# Computational variants of a nanobody against a DUF503-containing protein

The most distinctive residue of this target site was an aspartate on a helix, a single negative charge that the starting binder met with two side chains, an arginine and a tyrosine. The target was a protein containing DUF503 from Thermodesulfobacteriota, and the binder was a nanobody. Every structure and outcome described here was predicted by computation and judged at the modelled interface; none was measured.

Target sequence: MFVGVSQILMRLPENHSLKGKRRVIHQIVDRVKNRFNVSIAEVGAHDRWQTIQLGLCKVGLNENKVQAEINKVVDFINDMNLTEIIDAEIEIISFSTRTTVYEKLSPCL

Starting nanobody sequence: QVQLQESGGGLVQPGGSLRLSCAASGSISSIFRMGWYRQPPGKQREWVATINRYGKTEYADSVKGRFAISRDNAKNTVYLQMNDLKPEDTAVYYCNAPGGSRSSWGQGTQVTVSS

The two are predicted to dock like this:
């Protein structure tokens, strides 16, 4: 089992209000949630009018598929032309898949 | 995480040109940002150029207008075209790809600019 995480850092240089920034964030988050099965939220830069920092994650069985889905979300945001994406690095965290009932656990000593 | 191999370094006269290549062992299409760094003799490694997944480039002031970074996702390769080379461009050049919590680096290629 894999969890992909990305922090998407964006500029909004022509924005001069917190309300304007929140409107852009709302548009991005809503459209992403309508198209993709991911978790997405604002995670930083709350006091900056010209910077947006979104957190994004996806769970899956295949590392390459998780990474590909996150990259599709980043491309979708870029194609909106609402912001300039500065950074969107992906981190993949692996977890062991639980074993079936047919496997024996080692005795605790 | 991709493995990186730089090539194309060598000895060149001032005013000459070289093209460096950075071949990746895997797909670079999903890597958001790739870059070139260099380490001049006896100095710390310094940033040279960056290219993102959408083709946006940035350059250090010392190479602006002389160097051009590009990427070919189909060939899994990043290039650095170096024109109007100067003696101060002498360095080991490294390719870099951020890989989640770890950056990937190549082994470097030597560029020497000498008359």
């Amino acid at each position: 089992m894999f969890v992909g995480v990305s922090q998407i850092l964006m500029r909004l240089p022509e924005n001069h209000s917190l309300k304007g920034k929140r409107r852009v964030i709302h548009q991005i988050v809503d459209r992403v949630k309508n198209r993709f099965n991911v978790s997405i939220a604002e995670v930083g830069a709350h006091d900056r009018w010209q910077t947006i920092q979104l957190g994004l994650c996806k769970v899956g069985l295949n590392e390459n598929k998780v990474q590909a889905e996150i990259n599709k979300v980043v491309d979708f945001i870029n194609d909106m032309n609402l912001t300039e994406i500065i950074d969107a690095e992906i981190e993949i965290i692996s977890f062991s898949t639980r074993t079936t009932v047919y496997e024996k656990l080692s005795p605790c000593l | 995480q991709v493995q990186l191999q730089e090539s194309g370094g060598g000895l060149v006269q001032p005013g000459g040109s070289l093209r460096l290549s950075c071949a990746a062992s895997g797909s670079i299409s999903s890597i958001f940002r790739m870059g070139w760094y260099r380490q001049p003799p006896g100095k710390q490694r310094e940033w040279v150029a960056t290219i993102n997944r959408y083709g946006k480039t940035e350059y250090a002031d010392s190479v602006k207008g002389r160097f051009a970074i590009s990427r070919d996702n189909a060939k899994n390769t990043v290039y650095l075209q170096m024109n109007d080379l100067k003696p101060e461009d002498t360095a080991v050049y490294y390719c870099n790809a951020p890989g989640g919590s770890r950056s990937s680096w190549g082994q470097g290629t030597q560029v020497t600019v000498s008359s």

Both chains are numbered sequentially as shown. The aspartate was the target's D75, which shared its helical region with Q67, N71, V74 and N78. Beside it ran a strand (E84 to D87), a short loop (A88, E89) and a second strand (I90 to I92), so the site mixed acidic side chains with exposed isoleucines.

In the starting model, the binder's CDR2 supplied R53, which paired with D75 and hydrogen-bonded to N71; Y54, which hydrogen-bonded to D75 and lay against N78; and K56, which paired with E84 but sat near the like-charged R11 of the target. CDR1 supplied S30 against Q67, F32 across I85 to A88, and R33, which paired with D87 and hydrogen-bonded to the backbone of I86.

Each variant was compared with the parent sequence, meaning the best design up to that point. Its mutations were carried forward only if it ranked better.

## N52->R and R53->G

This variant changed two neighbors in CDR2. N52 had only grazed the target's I85, whereas R53 had paired with D75 and hydrogen-bonded to N71. The double mutation was predicted to be severely damaging, and the parent sequence was kept. No reliable placement emerged, so new contacts could not be read. Removing the side chain that met D75 probably contributed, but the pair could not be separated here.

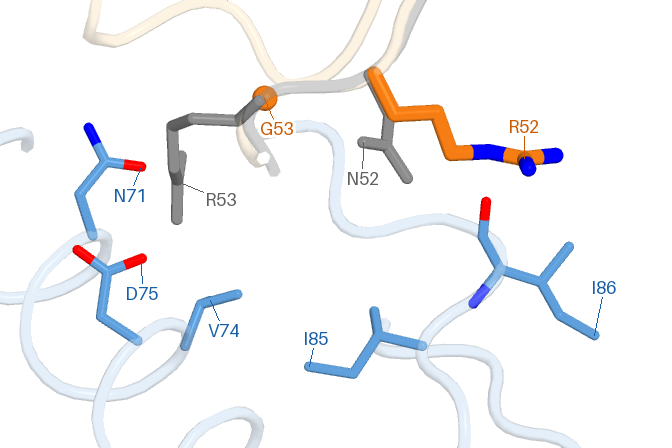
N52->R and R53->G laid onto the earlier design's pose, with old side chains gray, new ones orange and target residues N71, V74, D75, I85 and I86 blue. Dashes in these pictures mark polar contacts in a single prediction; some don't hold up in repeat predictions, and the text doesn't count them.

## F32->V

F32 in CDR1 had spread over the target's I85, I86, D87 and A88. Replacing it with valine kept a hydrophobic side chain but removed the aromatic ring. The variant underperformed the parent sequence in silico, and F32 stayed. The valine model was too uncertain to give contacts; the smaller side chain probably covered less of the strand.

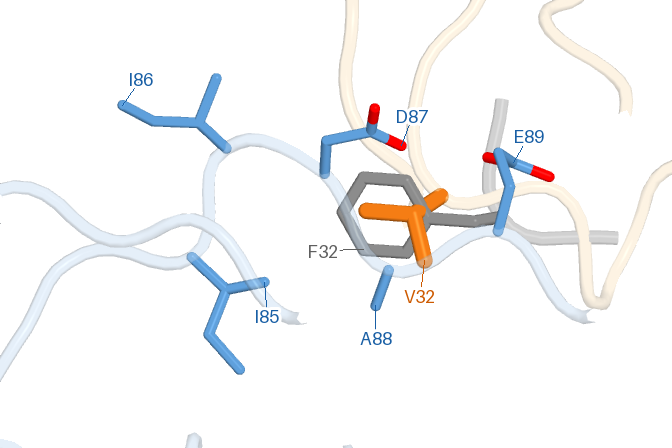
F32->V beside target residues I85, I86, D87, A88 and E89.

## Y54->F

Y54 in CDR2 had hydrogen-bonded to D75 and rested on N78. Phenylalanine removed only the hydroxyl group. The mutation was predicted to be tolerated, with essentially no change in rank, so the parent sequence was retained. F54 lost the bond to D75 but lay against V74, N78 and I85, while R53 also came to rest on V74. The added nonpolar contact may have offset the lost hydrogen bond.

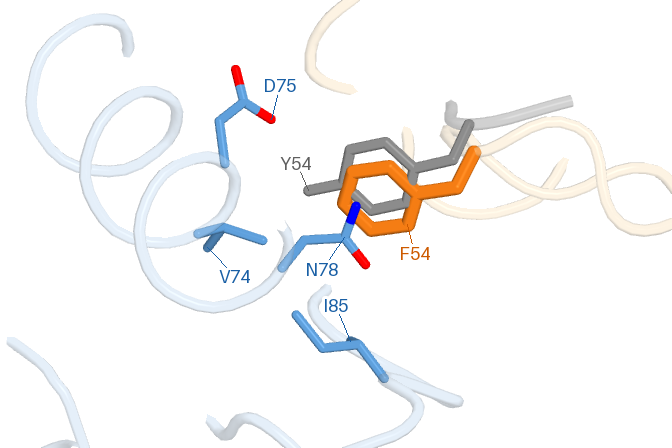
Y54->F beside target residues V74, D75, N78 and I85.

## S29->Y and S30->N

These two mutations lay side by side in CDR1. S29 had made no steady contact with the target; S30 had hydrogen-bonded to Q67 and rested against it. The variant outperformed the parent sequence in silico, and both mutations were carried forward. Y29 now lay on N71 and hydrogen-bonded to D75, while N30 kept Q67 and added a hydrogen bond to N71. In CDR3, the backbone of S101 also bonded to E91. Larger polar side chains probably suited this polar stretch of helix, though the pair did not show which mutation mattered more.

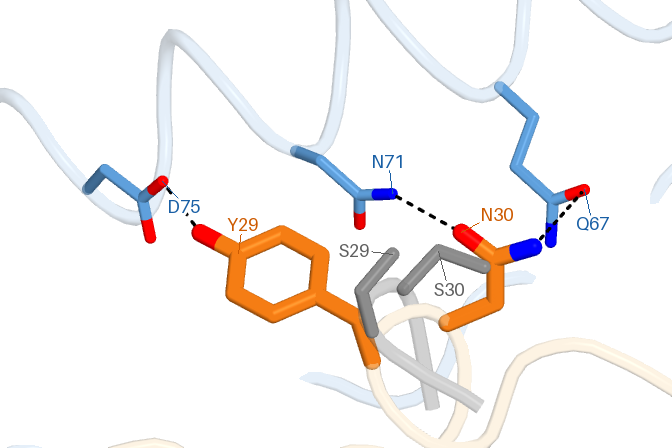
S29->Y and S30->N beside target residues Q67, N71 and D75.

## R33->K

In the new parent sequence, R33 hydrogen-bonded to the backbone of I86 and paired with D87, and its own backbone bonded to E89. Lysine preserved the positive charge on a different side chain. The variant ranked about level with its parent, so the mutation was tolerated in silico but not adopted. K33 kept the bonds involving I86 and E89 but lost the pairing with D87. Holding on to the I86 backbone may have been enough.

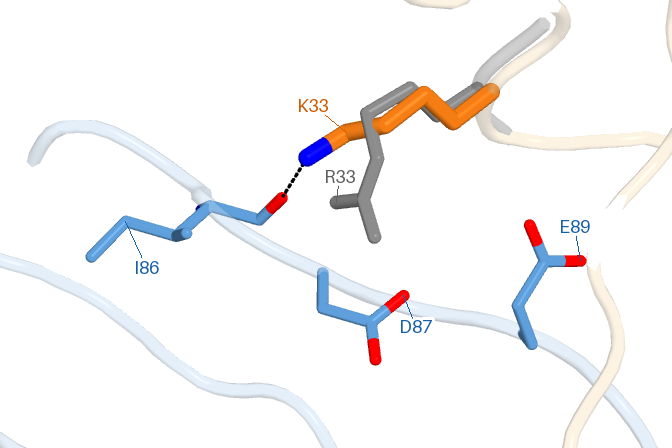
R33->K beside target residues I86, D87 and E89.

## F32->G

Here the aromatic side chain at position 32 was removed altogether. F32 still covered I85 through A88, and its backbone now bonded to E89. Glycine was predicted to be severely damaging, and the parent sequence stood. The model gave no trustworthy placement for G32. With no side chain, it could not have covered the isoleucines, a likely reason for the steep loss.

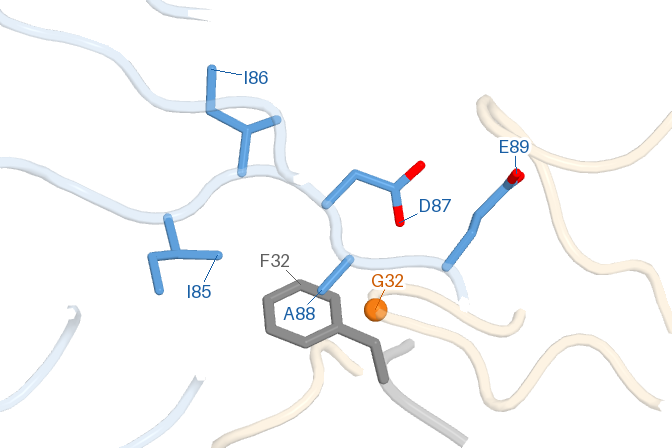
F32->G beside target residues I85, I86, D87, A88 and E89.

## I31->M

I31 in CDR1 had only skimmed E89 on the target. Methionine exchanged one nonpolar side chain for another, more flexible one. The outcome was neutral in silico, and I31 remained in the parent sequence. M31 touched E89 just as lightly. Hydrogen bonds from Y29 to D75 and from R53 to N71 disappeared from the model, yet the rank hardly moved, which the contacts do not explain.

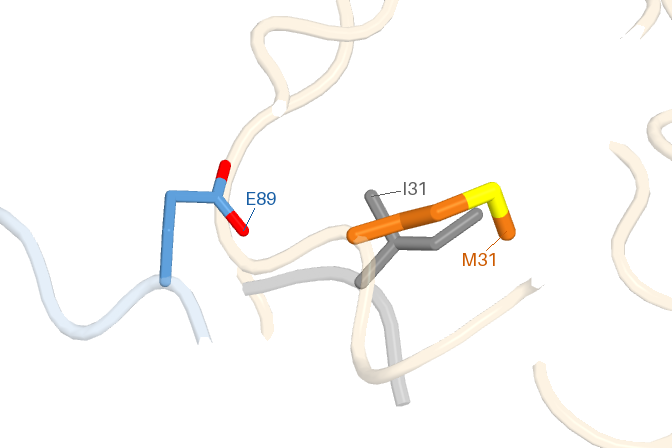
I31->M beside target residue E89.

## R53->Q

This variant tested R53 alone. The arginine had hydrogen-bonded to N71 and paired with D75; glutamine stayed polar but carried no charge. The mutation was predicted to be highly damaging, and R53 was retained. No dependable pose was available for Q53. Losing the positive charge opposite D75 is the simplest likely explanation.

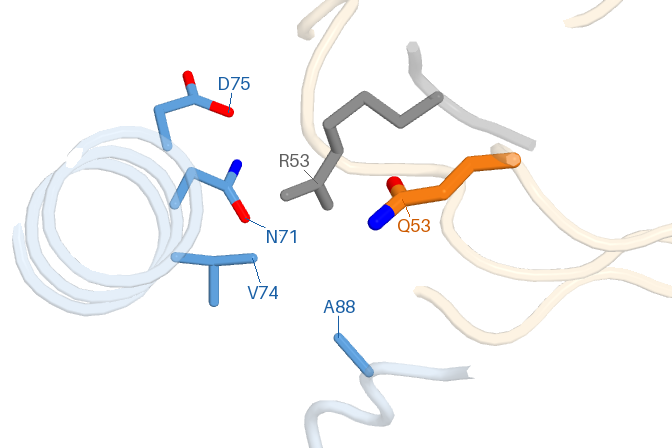
R53->Q beside target residues N71, V74, D75 and A88.

## R33->E and R53->Q

The same glutamine was next combined with a charge reversal in CDR1. R33 had paired with D87 and bonded to the backbone of I86, while R53 had engaged N71 and D75. The double variant fell far below the parent sequence in silico and was set aside. Neither new side chain could be placed with confidence. A glutamate facing D87 and E89 would probably be repelled, but R53->Q was already severely damaging alone, so the added cost of R33->E remained unknown.

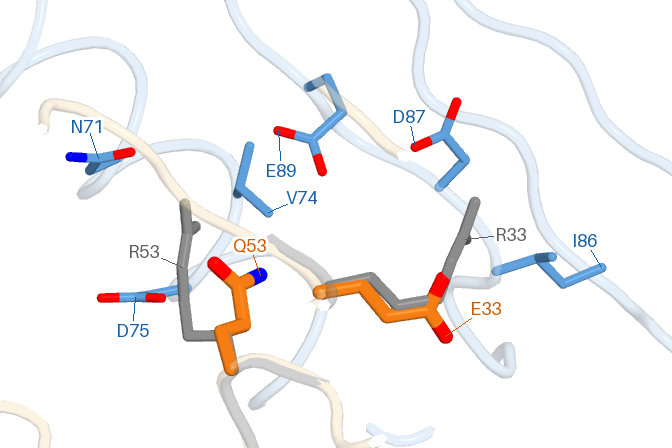
R33->E and R53->Q laid onto the earlier design's pose, beside target residues N71, V74, D75, I86, D87 and E89.

## F32->Y and G100->S

Tyrosine at position 32 kept the aromatic ring and added a hydroxyl group, while G100->S altered a CDR3 residue that had lightly touched E89 and E91. F32 had covered I85 through A88. The variant underperformed in silico, and neither mutation was kept. Y32 retained that coverage, reached E89 and gained a hydrogen bond to the backbone of I85; S100 brushed only E89, and the S101 backbone bond to E91 was lost. The contacts at position 32 do not explain the decline, and the two mutations were not separated.

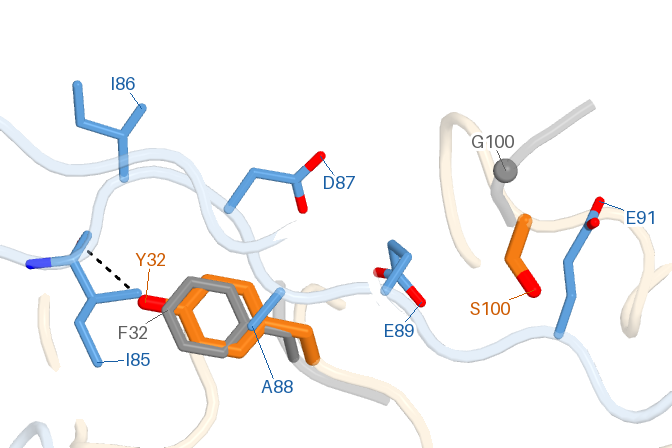
F32->Y and G100->S beside target residues I85, I86, D87, A88, E89 and E91.

## R33->G

R33 had paired with D87 and hydrogen-bonded to the backbone of I86. Glycine removed the whole side chain. The mutation was predicted to be strongly damaging, and the parent sequence was unchanged. The model did not settle on a credible position for G33. Having no side chain to make polar contacts with this strand was probably the main deficit.

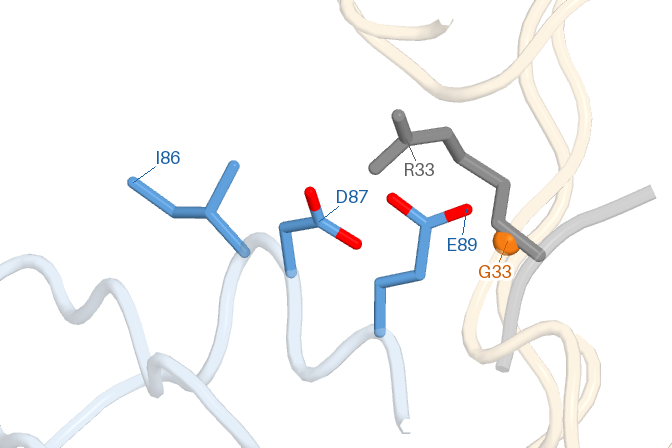
R33->G beside target residues I86, D87 and E89.

## Y54->G

Y54 had hydrogen-bonded to D75 and lain against both D75 and N78. Glycine removed the ring as well as the hydroxyl. This variant ranked far below the parent sequence in silico, and Y54 was kept. No firm contacts could be assigned to G54. Because phenylalanine had been tolerated here, the missing ring probably mattered more than the missing hydroxyl.

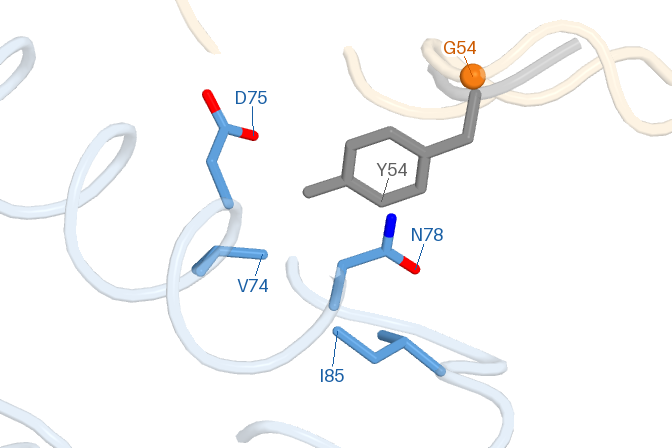
Y54->G laid onto the earlier design's pose, beside target residues V74, D75, N78 and I85.

## S101->N

S101 in CDR3 had met the target through its backbone, which hydrogen-bonded to E91. Asparagine brought a larger polar side chain. The mutation was predicted to be tolerated, with no meaningful change in rank, and S101 stayed. N101 made no steady contact of its own. The E91 bond was therefore probably not essential in this context.

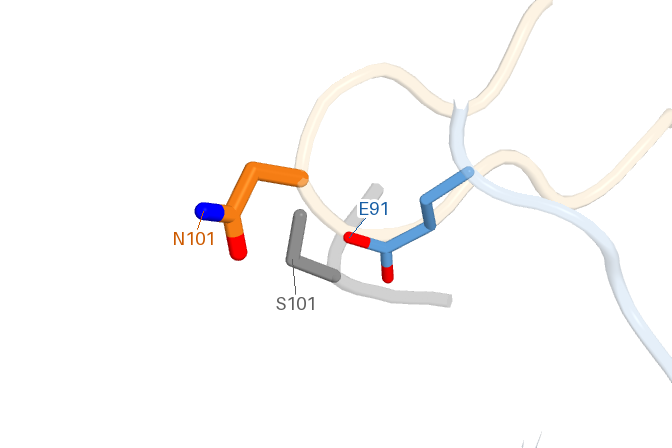
S101->N beside target residue E91.

## I31->Y

Position 31 still skimmed E89 through its isoleucine. Tyrosine introduced a bulkier aromatic side chain with a hydroxyl group. The variant outperformed the parent sequence by a wide margin in silico, and Y31 was carried forward alongside Y29 and N30. Y31 itself held no steady contact with the target. Elsewhere, Y29 lay against D75, R33 paired with E89 as well as D87, and R102 in CDR3 hydrogen-bonded to Q67. The benefit may have been indirect, but the contacts do not show how it arose.

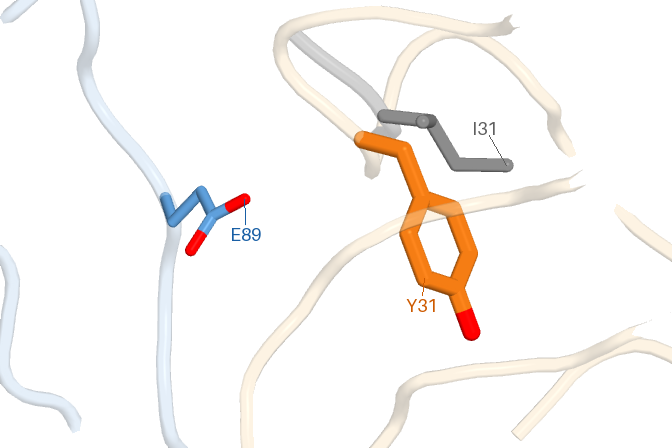
I31->Y beside target residue E89.

## R33->N

In the updated parent sequence, R33 lay against D87 and paired with both D87 and E89. Asparagine was shorter and uncharged but still polar. The variant matched its parent in silico, so the mutation was tolerated and R33 remained. N33 hydrogen-bonded to D87 and to the backbone of I86, and F32 also came to rest on V74. Those polar bonds may have compensated for the lost charge.

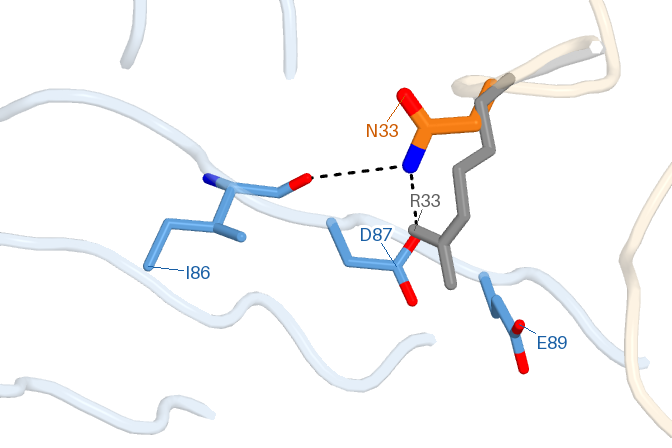
R33->N beside target residues I86, D87 and E89.

## N30->L

N30 had rested on Q67 and hydrogen-bonded to N71. Leucine was similar in size but nonpolar. The mutation was predicted to be damaging, and N30 was retained. L30 still lay against Q67 but lost N71, while the R53 pairing with D75 and the R102 bond to Q67 also vanished. A side chain unable to hydrogen-bond was probably a poor match for this polar helix.

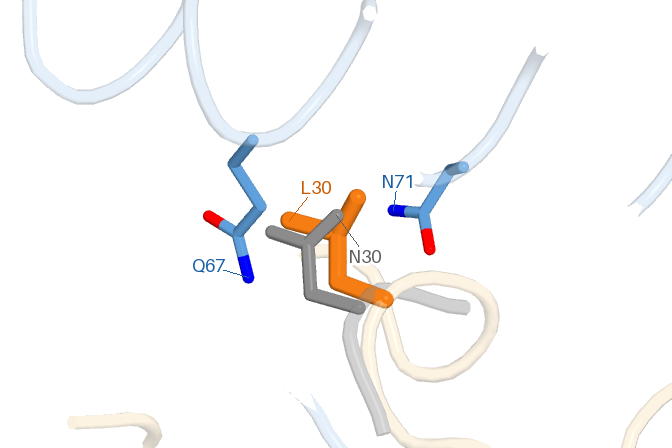
N30->L beside target residues Q67 and N71.

## R33->F and P98->K

R33 had paired with D87 and E89, while P98 in CDR3 had barely met E89. The variant placed an aromatic ring at the first position and a positive charge at the second. It underperformed the parent sequence in silico, and neither mutation was adopted. F33 still rested on D87 but without charge pairing, and K98 found no steady partner. CDR3 also lost the S101 backbone bond to E91 and the R102 bond to the backbone of I90. Phenylalanine's inability to replace arginine's polar contacts probably contributed, though P98->K was not tested alone.

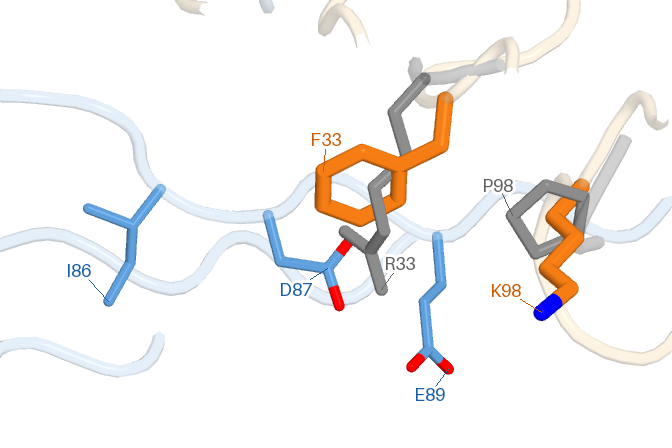
R33->F and P98->K beside target residues I86, D87 and E89.

## Y54->R and G99->D

Y54 had hydrogen-bonded to D75 and rested on N78, and G99 in CDR3 had passed close to E89, I90 and E91. The mutations gave CDR2 a positive charge and CDR3 a negative one. Together they were predicted to be severely damaging, and the parent sequence was kept. Neither replacement had a reliable placement. An aspartate near E89 and E91 probably invited repulsion, but the separate effects were not resolved.

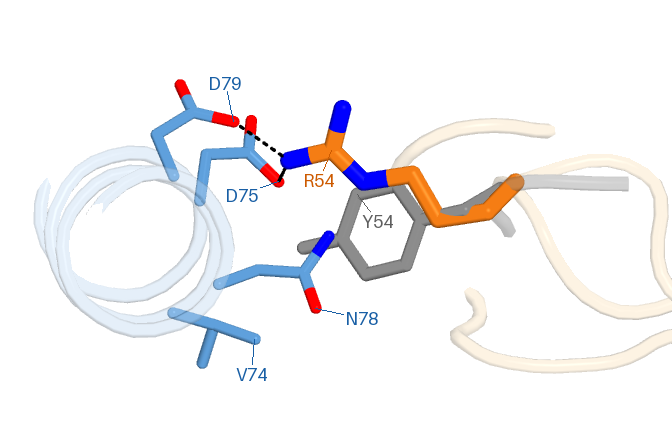
Y54->R beside target residues V74, D75, N78 and D79.

## R53->L and R102->N

R53 had bonded to N71 and paired with D75, while R102 had hydrogen-bonded to Q67 and to the backbone of I90 and lain against I90. Leucine removed polarity and charge from the first position; asparagine shortened the second and removed its charge. The variant fell far behind the parent sequence in silico, and both arginines stayed. No confident contacts were available for either replacement. Leucine could not pair with D75, a probable contributor, but the share due to R102->N was unknown.

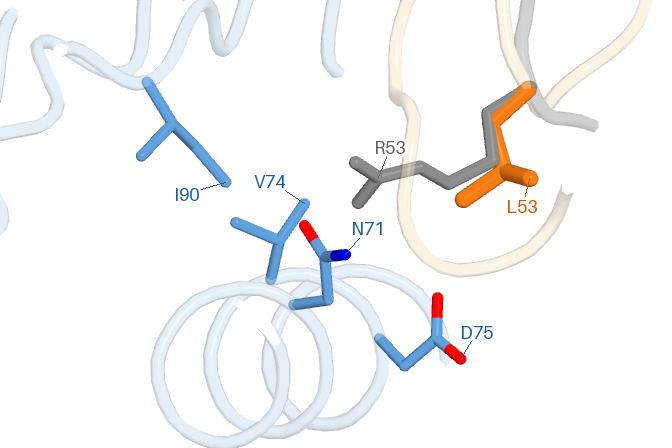
R53->L beside target residues N71, V74, D75 and I90.

## The best design

The best design carried S29->Y, S30->N and I31->Y, and it far outperformed the starting nanobody in silico. Its interface was modelled with moderate confidence.

Best nanobody sequence: QVQLQESGGGLVQPGGSLRLSCAASGSIYNYFRMGWYRQPPGKQREWVATINRYGKTEYADSVKGRFAISRDNAKNTVYLQMNDLKPEDTAVYYCNAPGGSRSSWGQGTQVTVSS

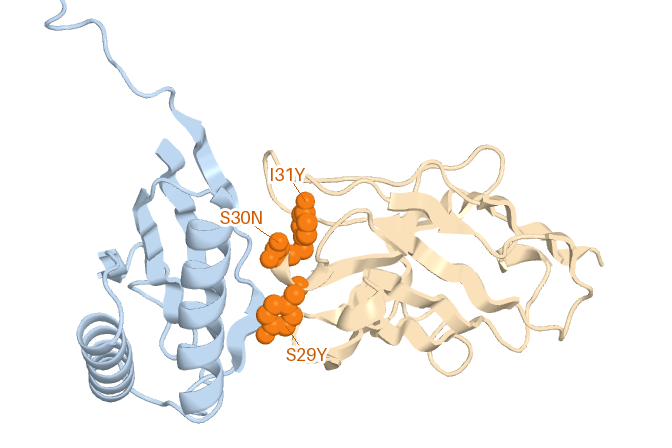
The whole complex, with the target pale blue, the binder pale orange and the side chains that differ from the start shown as orange spheres.

## What this target wants from a binder

The predictions favored a binder that met the helix around D75 with charge and polarity and covered the neighboring strand with an aromatic ring. Arginine at binder position 53 had the clearest case: it faced D75 and N71, and glutamine alone was severely damaging. The glycine and leucine variants agreed, although each carried a second mutation.

At position 54, an aromatic ring was favored. Phenylalanine matched tyrosine, while glycine did badly; arginine also failed, but only alongside G99->D. At position 32, phenylalanine was favored over valine and, more strongly, over glycine. Tyrosine remained unresolved because it was tested with G100->S.

Position 33 called for a polar side chain able to reach I86 or D87. Arginine, lysine and asparagine ranked alike, so a positive charge was not strictly required, whereas glycine was severely damaging. Phenylalanine and glutamate appeared only in losing pairs.

Along Q67, N71 and D75, the predictions favored asparagine over leucine at position 30. Tyrosine at position 29 looked promising but was never separated from S30->N. Tyrosine at position 31 brought a large predicted gain without a steady contact of its own, so it is better treated as an observation than as a rule.

In CDR3, S101 tolerated asparagine. R102 made several modelled contacts, but its importance was not isolated, and the K56 pairing with E84 was never tested. Overall, the predictions advise against removing the positive charge opposite D75, stripping the aromatic rings from positions 32 and 54, or leaving position 33 without a side chain. Adding negative charge near D87, E89 and E91 is a plausible risk, though it was never tested alone.